The target is a four helix bundle protein from Flavisolibacter.

Target sequence: MPIQPAYKTLDVYYLSKRLVVACYELTHDLPPEEKTNLVQYIRNAGVTVHLNIAQGGFFKKKKKRKQFIKTVKNALVVLDTAVQVLIEVKLVPTEKASELRELASACYTFFDDLKKQK

Starting nanobody (both chains are numbered sequentially, with no antibody numbering scheme): DVQLVESGGGLVQPGGSLRLSCAASGRIDSSTAFGWFRQAPGKAREFVVAIIPLDVTYDAVSLEGRFTISRDNAKNTVYLQINSLRPEDTAVYYCASAPPRVYYSSSDEDDMDYWGQGTLVTVSS

Predicted starting complex, target first:
């Protein structure tokens, strides 16, 4: 049987898909020594966000999505922290990271507002 | 309170292109999601393409990327570019909008709050 496409209909699924792309774009031109360091942290975090949003979207009930939402929020914190390190060590200027940080913030807000709205 | 008015429909040849417009007014900001839907004669209304916050877009996979959404925030207008038109694209095209919400889908017509009256696109055979 084909996998039900419910998770591919959520707006947050597509928002996080763009986030993964932004993670790859930001890290594309980093020095080779970062390929086993900050590049891995950022790309892994972005992929973790996207994959767990898809997995959570597989379940229709919000309470069954809880573990995937927690993983997504944790990965977004890792991602934001790793991007801040890139800026602090001057490997990327602040303005170059702005799209990624806006996307990460938008993704986080989707799930943070869920708690407040119940 | 959002009002949506579609325009730009008409008769086109197969293989041609057409741009539809959706003029939006009321409580709209950059976080408002918009979608295009269509209803062919005798069929259920179906999702075409959506634009969500940060101008992220997605479309119905069955449409093979022939439909592109964009928006001009200065004019409060959303556009649908339709390329490589086929006779099966003949339908009334609707613009719809919703504010951002958790676990909402702009591809689900039941999740959209406001609708336009539609504009007819006819692709000749």
């Amino acid at each position: 049987m084909p996998i039900q496409p419910a998770y591919k209909t959520l707006d947050v699924y597509y928002l996080s898909k763009r986030l993964v792309v932004a993670c790859y774009e930001l890290t594309h031109d980093l020095p080779p020594e970062e390929k086993t360091n900050l590049v891995q942290y950022i790309r892994n975090a972005g992929v973790t966000v996207h994959l767990n949003i898809a997995q959570g979207g597989f379940f229709k009930k919000k309470k069954k999505r809880k573990q995937f939402i927690k993983t997504v929020k944790n990965a977004l914190v890792v991602l934001d922290t790793a991007v801040q390190v890139l800026i602090e060590v001057k490997l990327v200027p602040t303005e170059k990271a702005s799209e990624l940080r806006e996307l990460a913030s938008a993704c986080y807000t989707f799930f943070d507002d869920l708690k407040k709205q119940k | 309170d959002v009002q949506l008015v579609e325009s730009g429909g008409g008769l086109v040849q197969p293989g041609g292109s057409l741009r539809l417009s959706c003029a939006a007014s009321g409580r709209i900001d950059s976080s408002t999601a918009f979608g295009w839907f269509r209803q062919a004669p005798g069929k259920a209304r179906e999702f075409v393409v959506a634009i969500i916050p940060l101008d992220v877009t997605y479309d119905a996979v069955s449409l093979e990327g022939r439909f592109t959404i964009s928006r001009d925030n200065a004019k409060n207008t959303v556009y649908l570019q339709i390329n490589s038109l086929r006779p099966e694209d003949t339908a009334v095209y609707y613009c719809a909008s919703a504010p951002p919400r958790v676990y909402y889908s702009s591809s689900d017509e039941d999740d959209m709050d406001y609708w336009g009256q539609g504009t007819l696109v006819t692709v000749s055979s």

Every structure here is computed, and every binding outcome is inferred from those structures rather than measured.

With Y103→T, in the binder's CDR3 loop, the predicted affinity for the target falls. The comparison is with the starting design, our first reference. Neither sequence can be placed on the target with confidence, so there are no reliable contacts to explain the result. We know only that the change trades an aromatic ring for a short, branched side chain, and we keep the tyrosine.

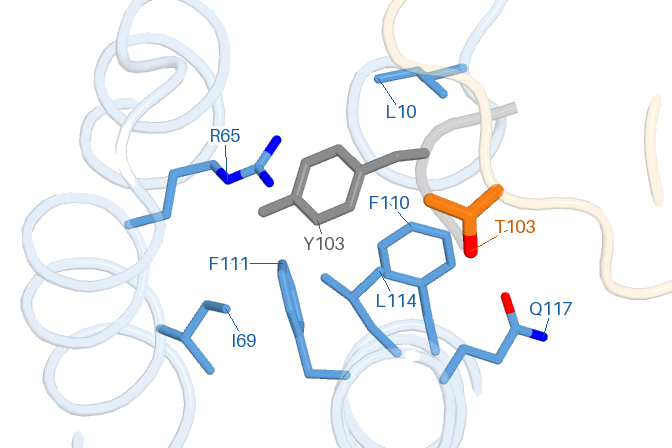
Y103→T, with the old side chain in gray, the new one in orange and target residues, including L10, R65, I69 and F111, in blue. Throughout, dashed lines are the polar contacts of just the one model drawn; the text goes by what most predictions agree on, which may be fewer bonds.

If we introduce R101→I + Y103→H, what we see in the prediction is looser binding. CDR3 gives up a positive charge at 101 and takes a smaller, more polar ring at 103. The binding mode is again uncertain, and the loss cannot be assigned to either change alone. Both are dropped.

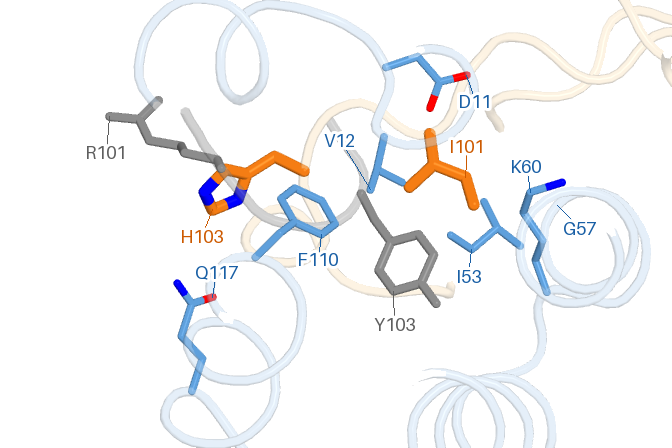
R101→I + Y103→H, shown with target residues D11, V12, I53, G57 and F110.

There is reason to expect that Y103→Q makes binding to the target weaker. Glutamine keeps some of tyrosine's reach and can form hydrogen bonds, but has no broad, flat face. Without a dependable pose we can only suspect that the ring matters. The starting design remains the reference.

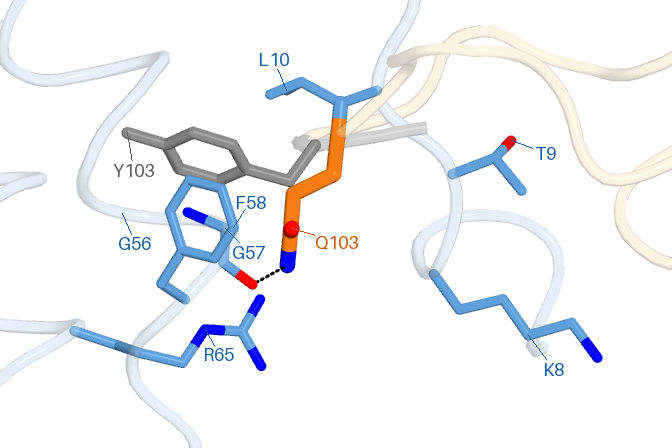
Y103→Q, with the old binder overlaid on the new pose and target residues L10, G56, G57 and R65 drawn.

The sequence containing Y103→W is predicted to bind the target far more tightly. A well-defined complex now appears, in which the tryptophan rests against the target's L10, G56, G57, R65, I69, F111 and L114. Glycines have no side chains, so G56 and G57 leave room on the surface of their helix, while the leucines, isoleucine and phenylalanine offer nonpolar surface. The large indole ring probably fills this space and anchors the loop in a way the smaller residues cannot. This variant becomes the reference.

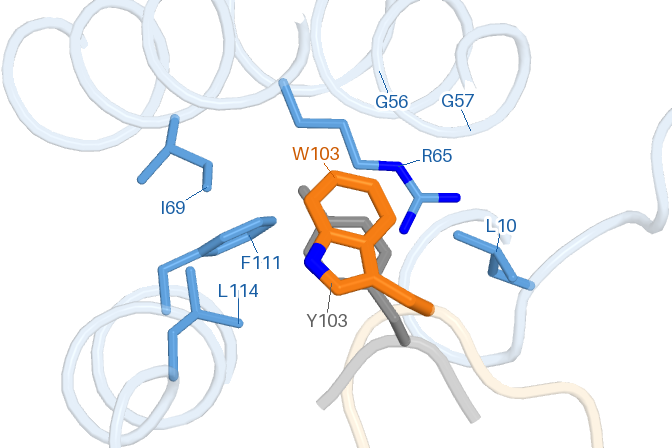
Y103→W among target residues L10, G56, G57, R65, I69, F111 and L114.

For the I52→F variant, we'd expect binding to be much weaker than the reference's. The isoleucine, in CDR2, sits against the target's D11, and with phenylalanine in its place the complex is no longer reliably predicted. A rigid ring may simply be too bulky for this spot, so I52 stays.

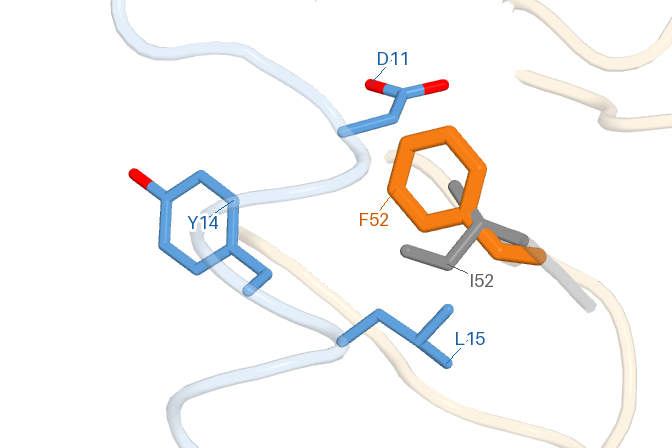
I52→F, with the variant overlaid on the earlier design's pose beside target residues D11, Y14 and L15.

With S106→V, the computed affinity falls sharply. This CDR3 serine hydrogen-bonds to the target's D11 through both its backbone and its side chain, whereas the valine variant finds no convincing pose. Valine has no hydroxyl and would put a branched hydrocarbon beside a carboxylate that needs polar partners, a likely cause of the loss. We keep S106.

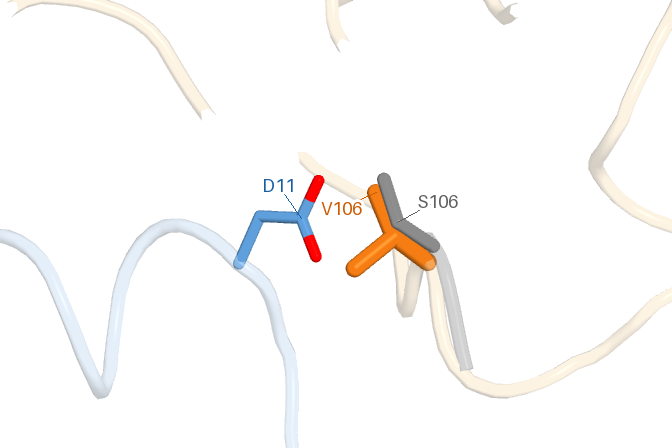
S106→V, with the variant overlaid on the earlier design's pose beside the target's D11.

If we introduce S105→A, the prediction shows much looser binding. The serine, also in CDR3, lies against the target's K8 and hydrogen-bonds to the backbone of its T9. Alanine removes only the hydroxyl, yet the pose becomes uncertain. Since a smaller residue is unlikely to clash, the missing hydrogen bond is the natural explanation. The serine is retained.

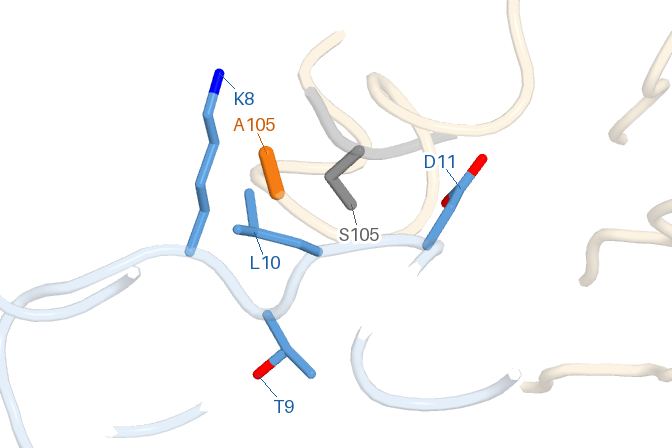
S105→A, with the variant overlaid on the earlier design's pose near target residues K8, T9, L10 and D11.

There is reason to expect that A98→K makes binding stronger. The alanine, at the base of CDR3, has no lasting contact with the target, but lysine is long enough to form a salt bridge with the target's D11. The gain probably comes from giving this aspartate, already hydrogen-bonded to the binder, a partner of opposite charge. K98 joins W103 in the reference.

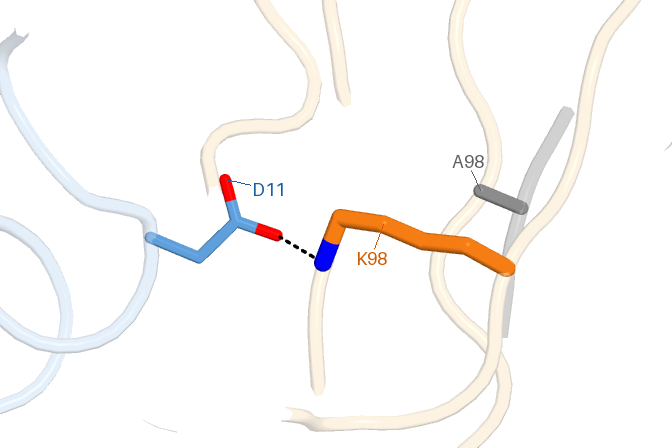
A98→K and the target's D11.

The sequence containing P100→A is predicted to bind more loosely. Proline and alanine at this CDR3 position both touch the target's F110, so the differences lie elsewhere. The binder's W103 gains contact with the target's F111, and its S105 with T9, but the binder's D108 and D111 lose their salt bridges to the target's K8. Proline restricts the backbone, and removing it may let the loop settle differently at the expense of those charge pairs. The reference is unchanged.

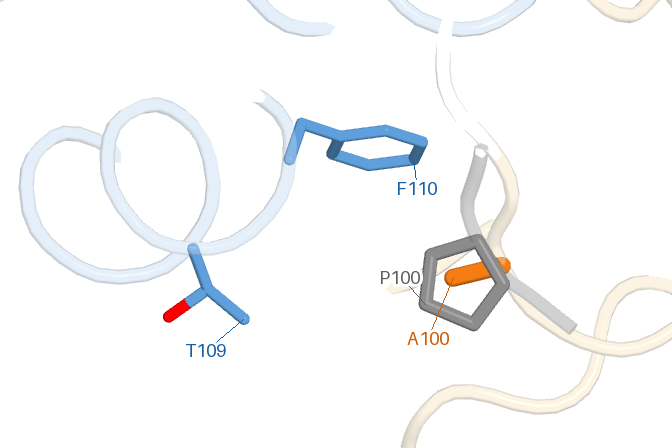
P100→A beside target residues T109 and F110.

For the L54→R + V56→P variant, we'd expect binding to be far weaker than the reference's. In CDR2, L54 lies against the target's E102, L103 and A106, and V56 against its Y14 and R18. After the changes, the binder has no trustworthy placement. Arginine could in principle pair with E102, but it also brings charge to a partly nonpolar patch, while proline may distort the loop. Either could be responsible, and neither is kept.

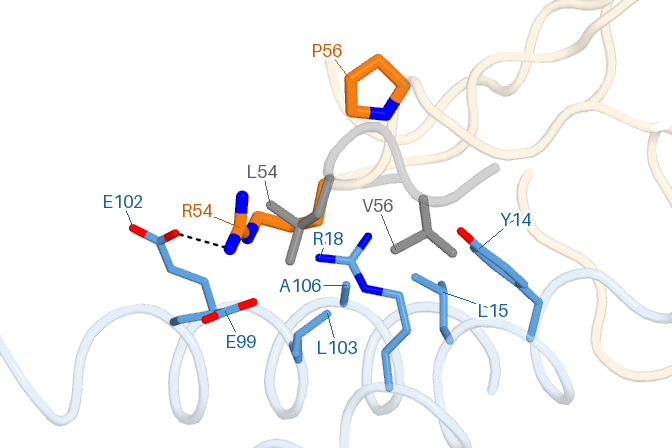
L54→R + V56→P, shown with target residues Y14, L15, R18, E102, L103 and A106.

With W103→L, the predicted affinity drops. Where tryptophan contacts the target's L10, G56, G57, R65 and I69, leucine touches F58 and L114 instead. Other binder residues lose contacts too: P53 with the target's F110, L54 with A106, and V102 with F111. Being hydrophobic is apparently not enough at 103, and the size and flatness of the indole seem to help seat the rest of the interface. Tryptophan stays.

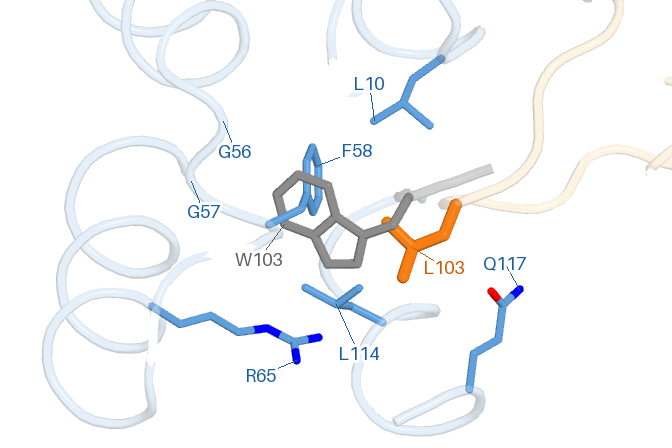
W103→L among target residues L10, G56, G57, F58, R65 and L114.

If we introduce D55→G + V102→G, what we expect to see is tighter binding. Position 55, in CDR2, has no persistent target contact as either residue. In CDR3, V102 lies against the target's F110, F111 and L114, whereas glycine uses its backbone to hydrogen-bond with the backbone of F110 and with Q117. The binder's W103 adds contacts with the target's I53 and F111, and its Y104 gains a hydrogen bond to the backbone of K116. In exchange, the binder's L54 leaves the target's A106, and the salt bridges from its D108 and D111 to the target's K8 disappear.

Removing the valine side chain plausibly lets the main chain approach the target helix and the tryptophan settle deeper. However, D55→G also removes a charge and adds flexibility, so we cannot divide the credit. Both glycines enter the reference.

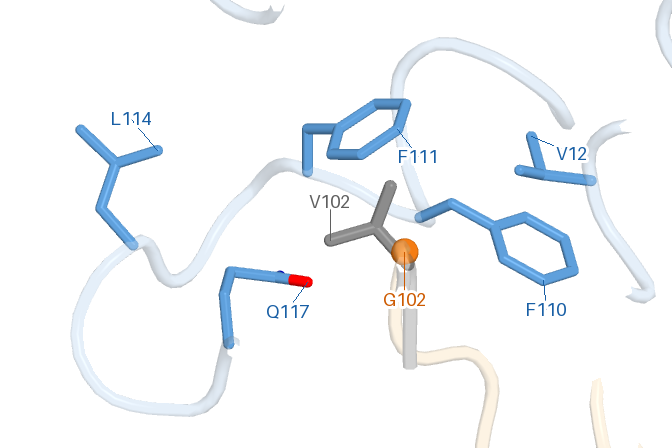
V102→G, shown with target residues V12, F110, F111, L114 and Q117.

There is reason to expect that P100→A, made on this new reference, strengthens binding. As before, position 100 touches the target's F110 with either side chain. This time the binder's V56 gains contact with the target's L15, its W103 reaches V12, and its Y58 forms a hydrogen bond to the backbone of T9. The binder's P53 loses contact with F110, and its Y104 lets go of the target's K116 and Q117.

The same change was unfavorable earlier, when it cost the salt bridges to K8. Those are already absent here, so the loop may now be able to adjust at a smaller price. A rejected change can be worth retesting once its neighbors have changed. A100 is carried forward.

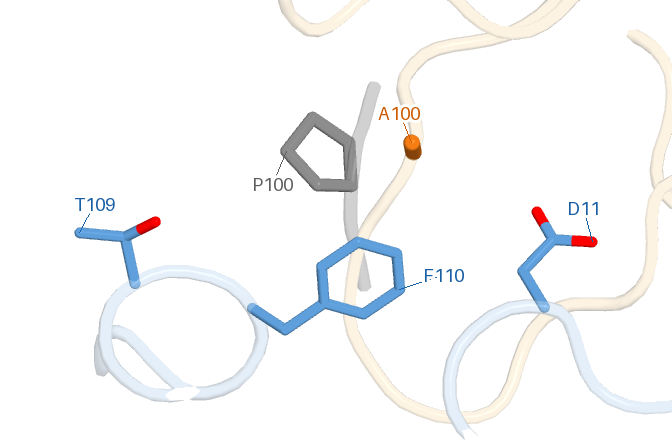
P100→A beside target residues D11, T109 and F110.

The sequence containing G102→R + W103→Y is predicted to bind much more loosely, and the pose shifts. Arginine loses the glycine's backbone hydrogen bond to the target's F110 and makes no stable contact of its own. Tyrosine touches only F110, leaving the site around the target's G56 and G57 that tryptophan fills. The binder's Y104 picks up the target's L10, but its S105 loses that contact, A100 loses F110, and Y58 loses its bond to T9. The two changes cannot be separated, although the result fits the earlier preference for tryptophan over tyrosine. Both are discarded.

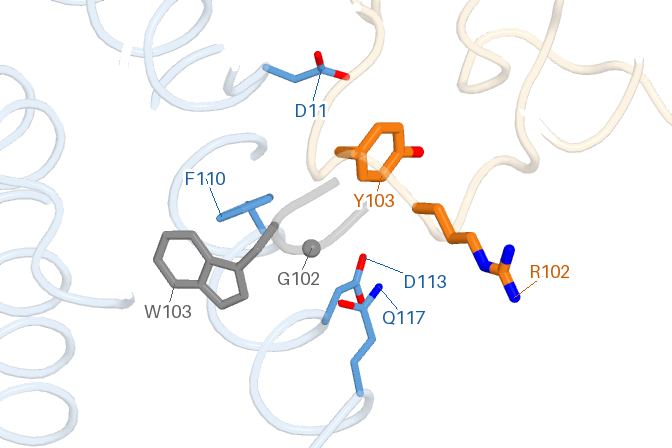
G102→R + W103→Y, with the old binder overlaid on the new pose and target residues D11, F110, D113 and Q117 drawn.

For the R101→I variant, we'd expect binding to be much weaker than the reference's. The arginine only grazes the target's F110 and Q117, while isoleucine rests against its K116, and these contacts do not explain so large a loss. The long, charged side chain may support the loop's shape or the electrostatics of the complex. The earlier variant carrying this change also fared worse, though position 103 changed with it. We keep R101.

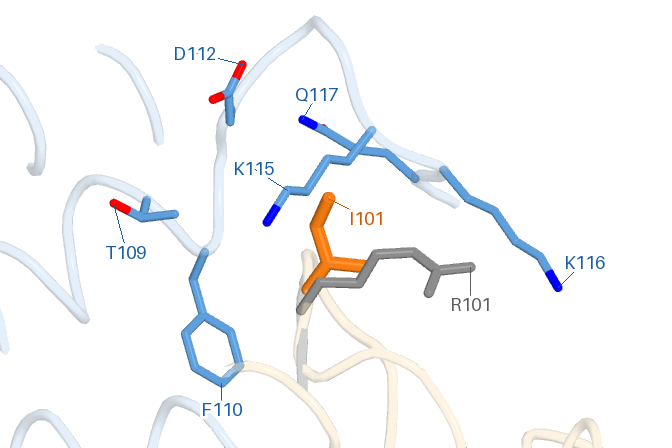
R101→I near target residues F110, D112, K116 and Q117.

With Y58→D, the modelled affinity falls steeply. This CDR2 tyrosine hydrogen-bonds to the target's D11 and to the backbone of T9, and it leans against Y14. The aspartate variant has no well-defined binding mode. Aspartate is probably too short to reproduce those interactions, and it brings a negative charge toward D11. Y58 is retained.

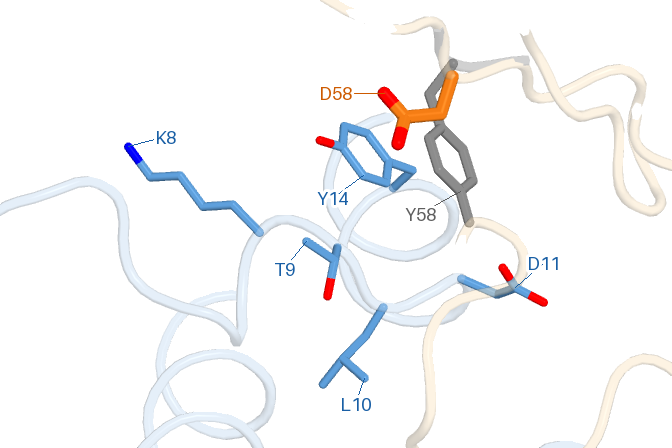
Y58→D, with the variant overlaid on the earlier design's pose near target residues T9, D11 and Y14.

If we introduce L54→F, what we see is roughly steady predicted binding. Phenylalanine keeps the leucine's contacts with the target's E102 and L103 and extends to L15 and A106, but the binder's V56 loses its own contact with L15. The larger ring seems partly to take over its neighbor's role, so more contacts at one position need not improve the whole. Leucine stays.

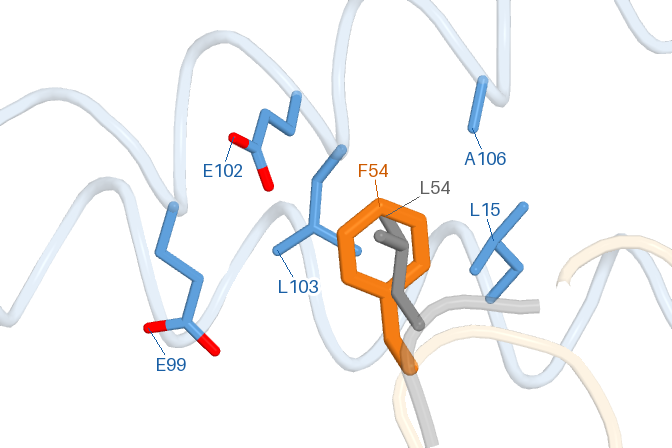
L54→F among target residues L15, E102, L103 and A106.

The best design overall carries D55→G + A98→K + P100→A + V102→G + Y103→W. It has a confidently modelled interface and is predicted to bind far more tightly than the starting nanobody.

Final sequence: DVQLVESGGGLVQPGGSLRLSCAASGRIDSSTAFGWFRQAPGKAREFVVAIIPLGVTYDAVSLEGRFTISRDNAKNTVYLQINSLRPEDTAVYYCASKPARGWYSSSDEDDMDYWGQGTLVTVSS

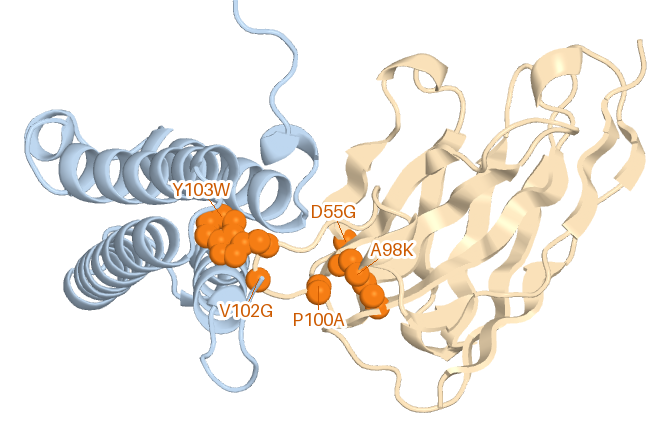
The whole final complex, with the target in pale blue, the binder in pale orange and the side chains that differ from the start as orange spheres.

For this target, the predictions favor a large, flat aromatic anchor at binder position 103. Tryptophan there fills the space over the target's G56 and G57, bordered by L10, V12, I53, R65, I69 and F111, and every smaller residue tried does worse. Beside it, they favor glycine at 102, introduced together with G55, whose backbone bonds to that of the target's F110. Alanine at 100 also meets F110, but helps only in the design that has both glycines.

They also favor polar partners for the target's T9 and D11. The binder's K98 supplies a positive charge for D11, Y58 and S106 hydrogen-bond to it, and Y104 pairs with it backbone to backbone, while Y58 and S105 bond to the backbone of T9. In CDR2, moderately sized nonpolar residues suit the helical surface: I52 against the target's D11 and L15, V56 against Y14, L15 and R18, and leucine or phenylalanine at 54 against E102 and L103.

The changes to avoid, by these predictions, are shrinking the binder's W103, removing the hydroxyl at 105 or 106, putting an acid at 58 or a bulky ring at 52, combining arginine at 54 with proline at 56, and replacing R101 with isoleucine, however little that arginine appears to touch.